# Shaping a minibinder against a GreA/GreB family elongation factor

The starting design is a helical minibinder of 78 residues, set against a GreA/GreB family elongation factor from Sediminispirochaeta.

Target sequence, possibly one domain of the protein: MTEKRIVLSRREYEKLWNIIEAMRSSNRLREPYLRHLYDELQAAVVLDEGVLPAGTVTLYAEVAYTNLSTGSRHQASIVFPADQNHDEKRYSIFTPLGAALIGESEHNRTICYAPAGDIPLRIDAITPPVH

Starting design: SEEEFEKAYKRYKKRDPKMAKRIYDLYKEAKKKAKNKEKLRRIEDLMVSMLYALMEMGEEDGETIYKYYQNKLEKLAR

Backbone model:
Amino acid sequence: MTEKRIVLSRREYEKLWNIIEAMRSSNRLREPYLRHLYDELQAAVVLDEGVLPAGTVTLYAEVAYTNLSTGSRHQASIVFPADQNHDEKRYSIFTPLGAALIGESEHNRTICYAPAGDIPLRIDAITPPVH
Amino acid sequence: SEEEFEKAYKRYKKRDPKMAKRIYDLYKEAKKKAKNKEKLRRIEDLMVSMLYALMEMGEEDGETIYKYYQNKLEKLAR
């Protein structure tokens, strides 16, 4: 059985890989969620922008998700670090949540490797970025 | 892009002004050596990536990230 693989656009993949590889070379992948992101990027399906499936979590999209441990529903956008703003529910790709959601498909389940423990999530809906 | 660099730089500068100054100086030096628009754009992209990596790490690892991207910039100049 093949592993489930995240899906990324070529632009997203190249930028994320450049950053995570720099972190790896400095031994910064000590956090479980960064190791997870690194592993996901190694196995990612990389597609051109025009063929990226609808319902794929991309940077700056609005994502509705459910914490399966509590049943609570949430909304977030995953962004690059310079654009993070917790009051606006914009979280960096380099956080437990960001690493868990990026490149996942609508309706899929994933694991958020948070410091307090692993949190199973389900992706409920994705709204593409508006500008 | 220059806009993305400026946004990331301003945010990072608030966290570590000394490293930020070194990064800005490196950026200026790299831009002086750029011979065309394509190299200038690639320099901007590398500097943004450096800032993003530094935002996610502790102060003790900053030098390693700086040298990683400094090396990338040197190879770009070849």

All structures and outcomes here are computed predictions about the interface, not measurements.

In the binder's third helix, Y52 rests on target I19, F80 and P81, while E56 lies against target M23 and F94 and hydrogen-bonds to target S92. The first helix forms salt bridges from E4 and K7 to target K15 and D83, respectively. The fourth helix covers the target's surface from N18 to R28. Each step modifies the best design so far.

## Step 1: A8V and R11K

Are A8V and R11K tolerated together without loss of affinity?

Prediction: No, modelled affinity is lost. Binder A8 originally grazes target A82, and R11 hydrogen-bonds to the target backbone at A82 and Q84. The variant cannot be placed reliably, so no new contacts explain the loss. The starting design stays.

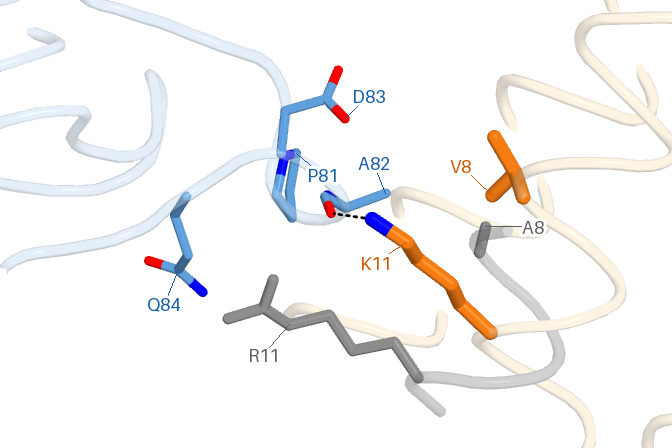
R11K and A8V near target P81, A82, D83 and Q84, with old side chains gray, new ones orange and target residues blue. In every panel, a dashed line is a polar contact in that particular model; the discussion ignores those that don't recur across predictions.

## Step 2: E4Y, A8R and A53F

Do E4Y, A8R and A53F compromise binding?

Prediction: Yes, predicted binding suffers, and the set is dropped. Tyrosine cannot keep the salt bridge to target K15, and two alanines close to the target become bulky. Crowding is plausible, but the pose is uncertain and no replacement can be singled out.

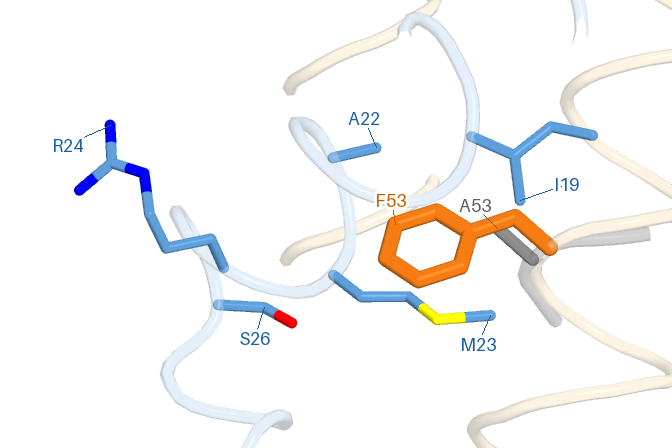
A53F laid onto the earlier pose, beside target I19, A22 and M23.

## Step 3: R11K

Is R11K alone likely to gain or lose affinity?

Prediction: Likely neither; computed affinity holds. Lysine keeps the positive charge and the hydrogen bond to target A82, but not the one to target Q84, which therefore seems dispensable. The starting design remains the best so far.

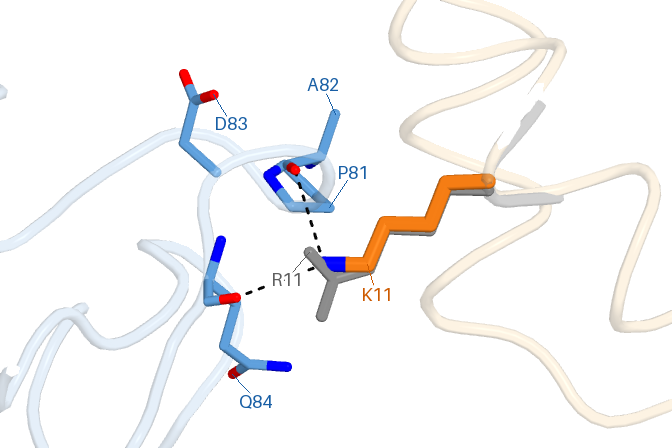
R11K beside target A82, D83 and Q84.

## Step 4: A8V, Y52F and I65V

Is it correct that A8V, Y52F and I65V together outperform the best design so far?

Prediction: No, the variant is expected to underperform and is set aside. It removes a hydroxyl beside target I19, F80 and P81, shortens a side chain on target A22 and S26, and enlarges position 8. Without a dependable pose, the cause stays open.

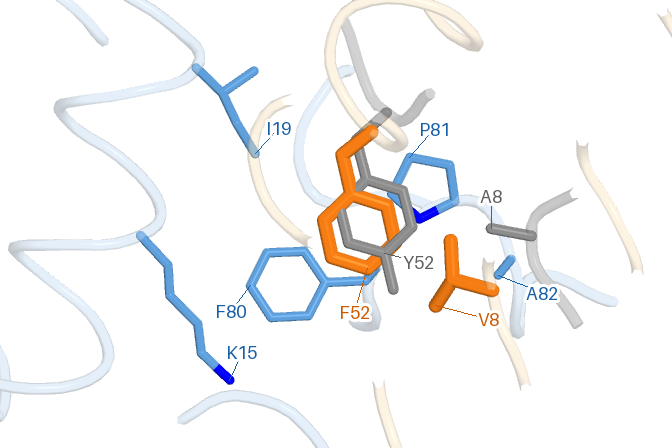
Y52F and A8V near target I19, F80, P81 and A82.

## Step 5: A8V and Y52Q

Are A8V and Y52Q tolerated without loss of affinity?

Prediction: Yes, and modelled affinity even improves. Binder V8 settles against target A82, which alanine only brushed. Q52 gives up tyrosine's contact with target I19, keeps target F80 and P81, and hydrogen-bonds to the backbone of A82. This patch seems to suit packing combined with a polar partner for its backbone. Both replacements carry forward.

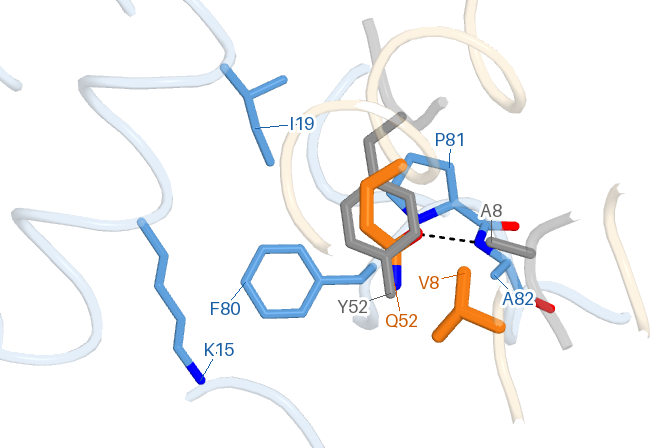
Y52Q and A8V near target I19, F80, P81 and A82.

## Step 6: E56M

Does E56M compromise binding?

Prediction: Yes, computed binding weakens. Methionine covers target M23, P81 and F94 as glutamate does, but loses the hydrogen bond to target S92. In this setting that loss apparently goes unrepaid, despite a new salt bridge from binder E60 to target R28. The replacement is not kept.

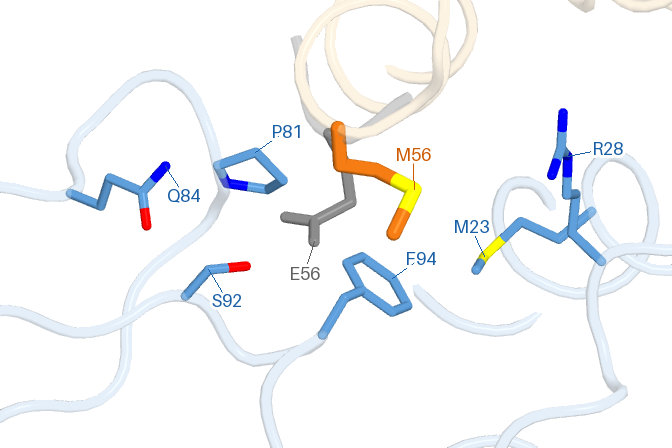
E56M among target M23, P81, S92 and F94.

## Step 7: E56F and K72P

Is the variant with E56F and K72P likely to gain or lose affinity?

Prediction: It is expected to lose affinity and is dropped. Phenylalanine reaches target L34 but forfeits the bond to target S92. Proline removes a faint contact with target N18 and may disturb the binder's fourth helix. Either could be responsible.

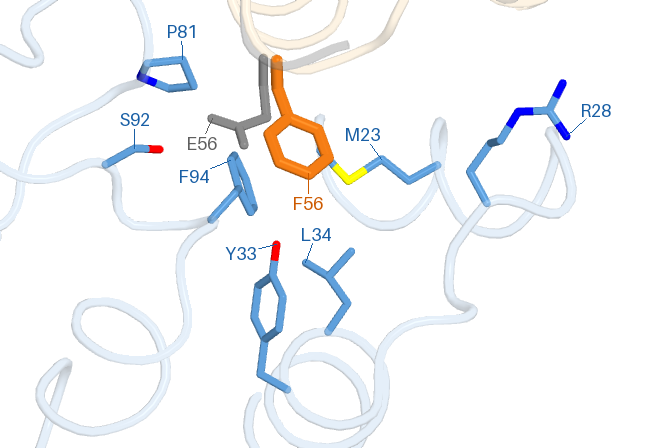
E56F among target M23, L34, P81, S92 and F94.

## Step 8: M55I

Is it correct that M55I outperforms the best design so far?

Prediction: No, predicted performance is on par. Isoleucine keeps the contact with target A82 and adds target P81, while binder R11 loses its salt bridge to target D83. The changes may cancel, and M55 stays.

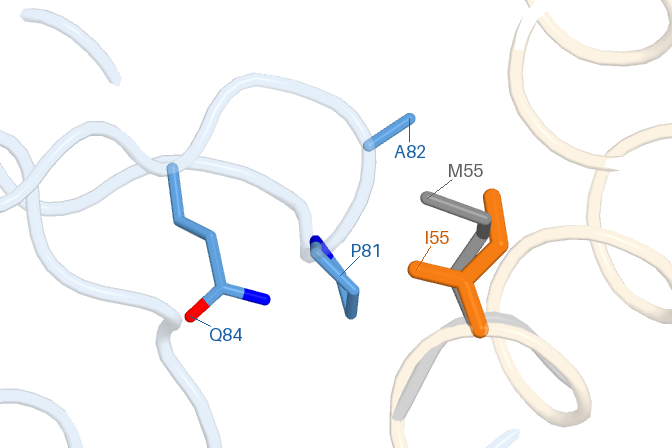
M55I beside target P81, A82 and Q84.

## Step 9: D61N

Is D61N tolerated without loss of affinity?

Prediction: No, modelled affinity falls, so D61 stays. Both side chains lean on target S26, so that contact does not explain it. Removing a negative charge near target R28 may matter, as may binder I65 slipping off target A22.

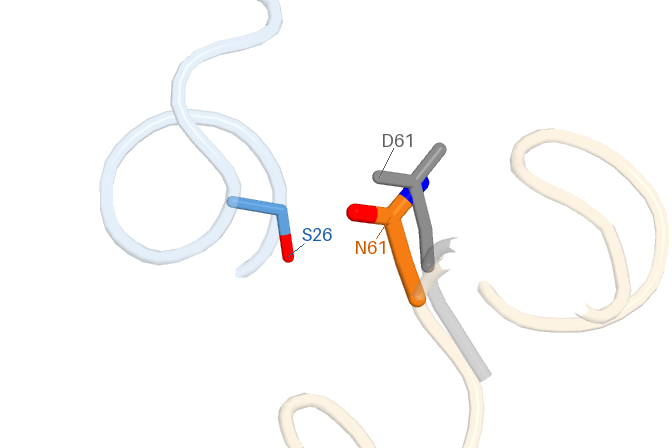
D61N beside target S26.

## Step 10: A53L

Does A53L compromise binding?

Prediction: It doesn't; it strengthens predicted binding. Alanine hardly reaches target I19, whereas leucine nestles against target I19, A22 and M23, probably filling spare room on this hydrophobic helix face. Binder K72 also gains a salt bridge to target E21, though some other packing is lost. L53 carries forward.

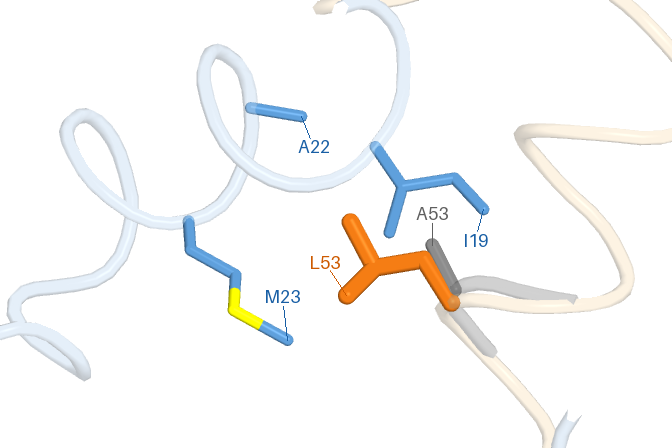
A53L against target I19, A22 and M23.

## Step 11: L46F

Is L46F likely to gain or lose affinity?

Prediction: Likely neither; modelled affinity holds. The ring makes fuller contact with target N18 than leucine does, but extra hydrophobic surface seems to offer little to a polar amide. F46 is not adopted.

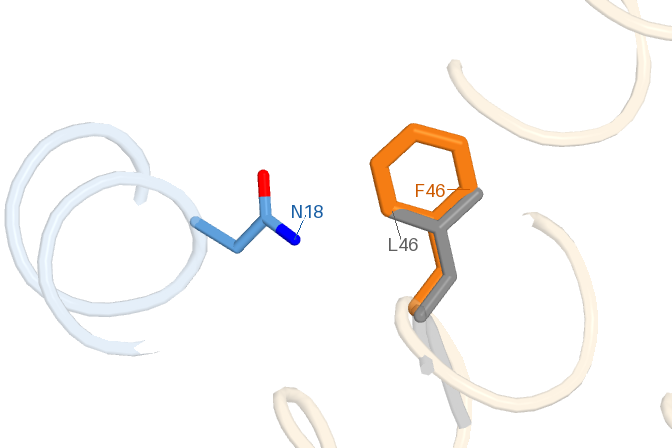
L46F beside target N18.

## Step 12: L53V and Y69R

Is it correct that L53V with Y69R outperforms the best design so far?

Prediction: No, it is predicted to underperform by a wide margin and is discarded. No trustworthy pose emerges. Valine may be too short to span target I19, A22 and M23, and arginine may not reproduce tyrosine's packing on target A22 and bond to the backbone of target N18.

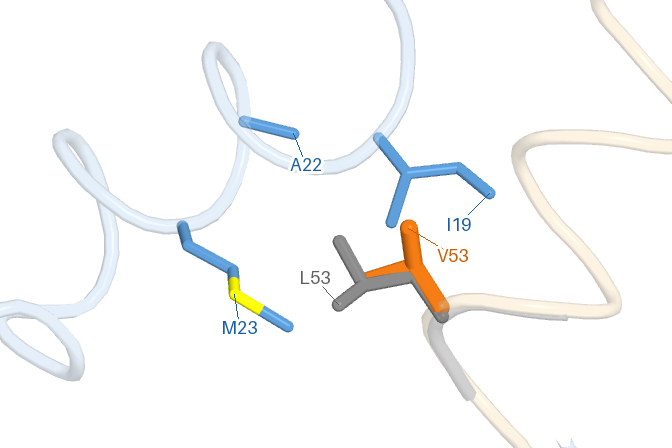
L53V laid onto the earlier pose, beside target I19, A22 and M23.

## Step 13: S49N

Is S49N tolerated without loss of affinity?

Prediction: No, computed affinity drops sharply. Serine sits lightly against target K15, N18 and I19. With asparagine, the binder adopts a different pose in which this position has no lasting contact. The original arrangement may lack room for a larger side chain, and S49 stays.

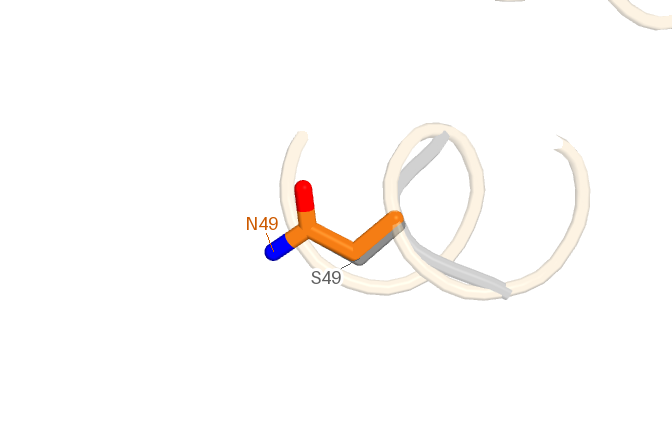
S49N, with the old binder laid onto the new pose and no target residue close enough to draw.

## Step 14: Q52W, L53R and E56Y

Do Q52W, L53R and E56Y compromise binding?

Prediction: Yes, predicted binding is severely compromised, and none is kept. The side chains that hydrogen-bond to target A82 and S92 become large rings, and a charge replaces the leucine on the hydrophobic patch. Each could hurt, but the variant has no reliable placement to show how.

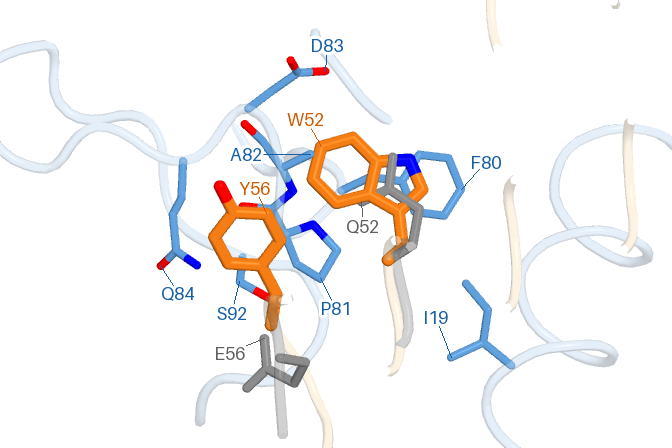
E56Y and Q52W laid onto the earlier pose, near target F80, P81, A82 and S92.

## Step 15: E56M, D61E and T64E

Is the variant with E56M, D61E and T64E likely to gain or lose affinity?

Prediction: It is expected to gain affinity. Binder D61 and T64 only skim target S26 and S25, whereas both glutamates form salt bridges with target R28. M56 trades the bond to target S92 for contact with target M23. Since E56M alone loses in step 6, the long acidic side chains may supply the gain, although L53 has also changed methionine's surroundings. All three carry forward.

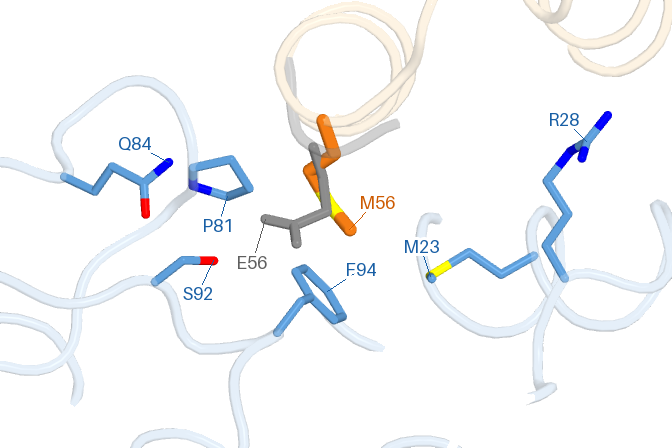
E56M among target M23, R28, P81, S92 and F94.

## Step 16: R11K and L46N

Is it correct that R11K with L46N outperforms the best design so far?

Prediction: Yes, its modelled binding is stronger. Binder N46 replaces simple packing on target N18 with a hydrogen bond, and Y69 gains one to the same residue. K11 preserves arginine's links to target A82 and D83 and adds packing on A82. R11K is neutral in step 3, which hints that the amide pairing matters more, though the background differs. Both carry forward.

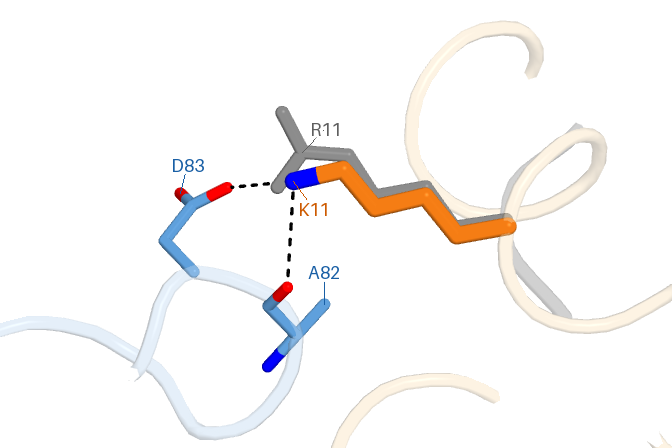
R11K beside target A82 and D83.

## Step 17: K7E, D45T and K72G

Are K7E, D45T and K72G tolerated without loss of affinity?

Prediction: No, the computed loss is large, and the set is dropped. Threonine removes a like-charge pairing with target E14, but the pose shifts and T45 meets target Q84. Binder K11 and Y69 lose their bonds to the target backbone. Neither replaced lysine has a firm target contact, so altered charge or a helix loosened by glycine may act indirectly.

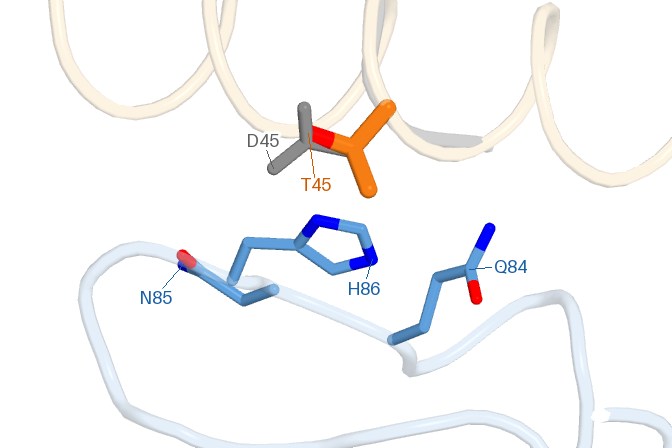
D45T near target Q84, N85 and H86, with the old binder laid onto the new pose.

## Step 18: Q52L and M56Y

Do Q52L and M56Y compromise binding?

Prediction: Yes, predicted binding is much weaker. Leucine retains target I19 and F80 but loses target P81 and the backbone bond to target A82. Tyrosine adds target L34 and a hydrogen bond to target Y33. The lost glutamine bond may outweigh these additions, or the ring may fit poorly. Neither is kept.

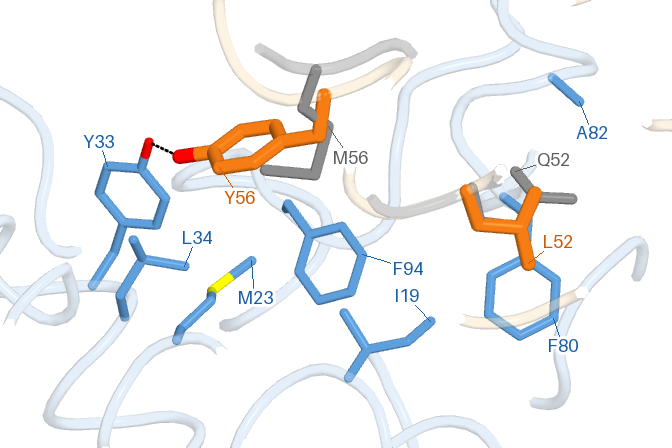
M56Y and Q52L among target I19, Y33, L34, F80 and A82.

## Step 19: E4S and Y69N

Is the variant with E4S and Y69N likely to gain or lose affinity?

Prediction: It is expected to lose a great deal and is discarded. Position 4 loses its salt bridge to target K15, although binder E2 picks one up. Position 69 loses its hold on target N18 and A22, and binder N46 also lets go of N18. Both new side chains are probably too short.

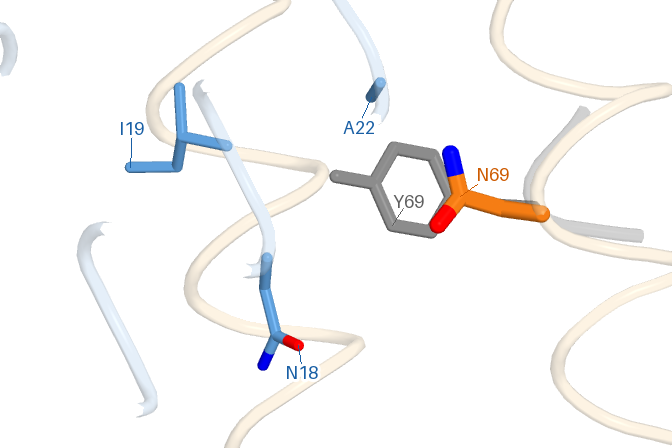
Y69N near target N18, I19 and A22.

## The resulting design

The best design overall comes from step 16 and carries A8V, R11K, L46N, Y52Q, A53L, E56M, D61E and T64E. Its interface is confidently modelled, and its predicted binding is far better than the starting design's.

Final sequence: SEEEFEKVYKKYKKRDPKMAKRIYDLYKEAKKKAKNKEKLRRIEDNMVSMLQLLMMMGEEEGEEIYKYYQNKLEKLAR

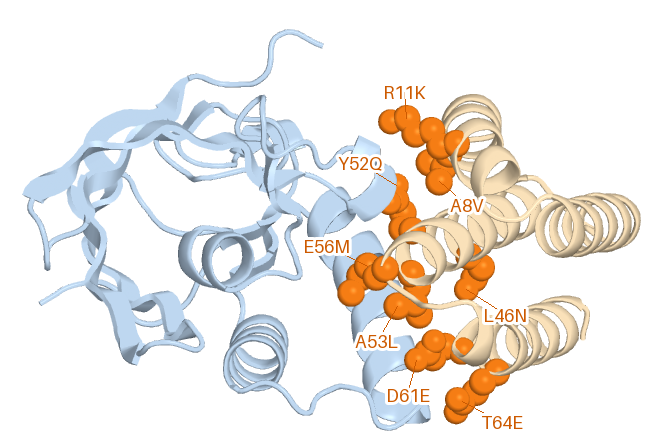
The whole final complex, with the target pale blue, the binder pale orange and side chains that differ from the start as orange spheres.

## What this target wants from a binder

The predictions favor a hydrophobic center, with leucine at binder position 53 on target I19 and M23. Methionine at 56 extends it over target P81 and F94, but is favored only in a design that also has L53 and glutamates at 61 and 64 facing target R28.

Around that center, they favor well-placed polar partners. Glutamine at binder 52 and lysine or arginine at 11 hydrogen-bond to the backbone of target A82, with valine at 8 nearby. Asparagine at binder 46 and tyrosine at 69 engage target N18, and glutamate at 4 pairs with target K15.

The predictions disfavor asparagine at binder 49 or 61. They also disfavor variants with aromatic rings at 56, leucine or tryptophan at 52, valine, arginine or phenylalanine at 53, a replaced Y69, or helix breakers at 72, although these appear only alongside other replacements, so their individual costs remain uncertain.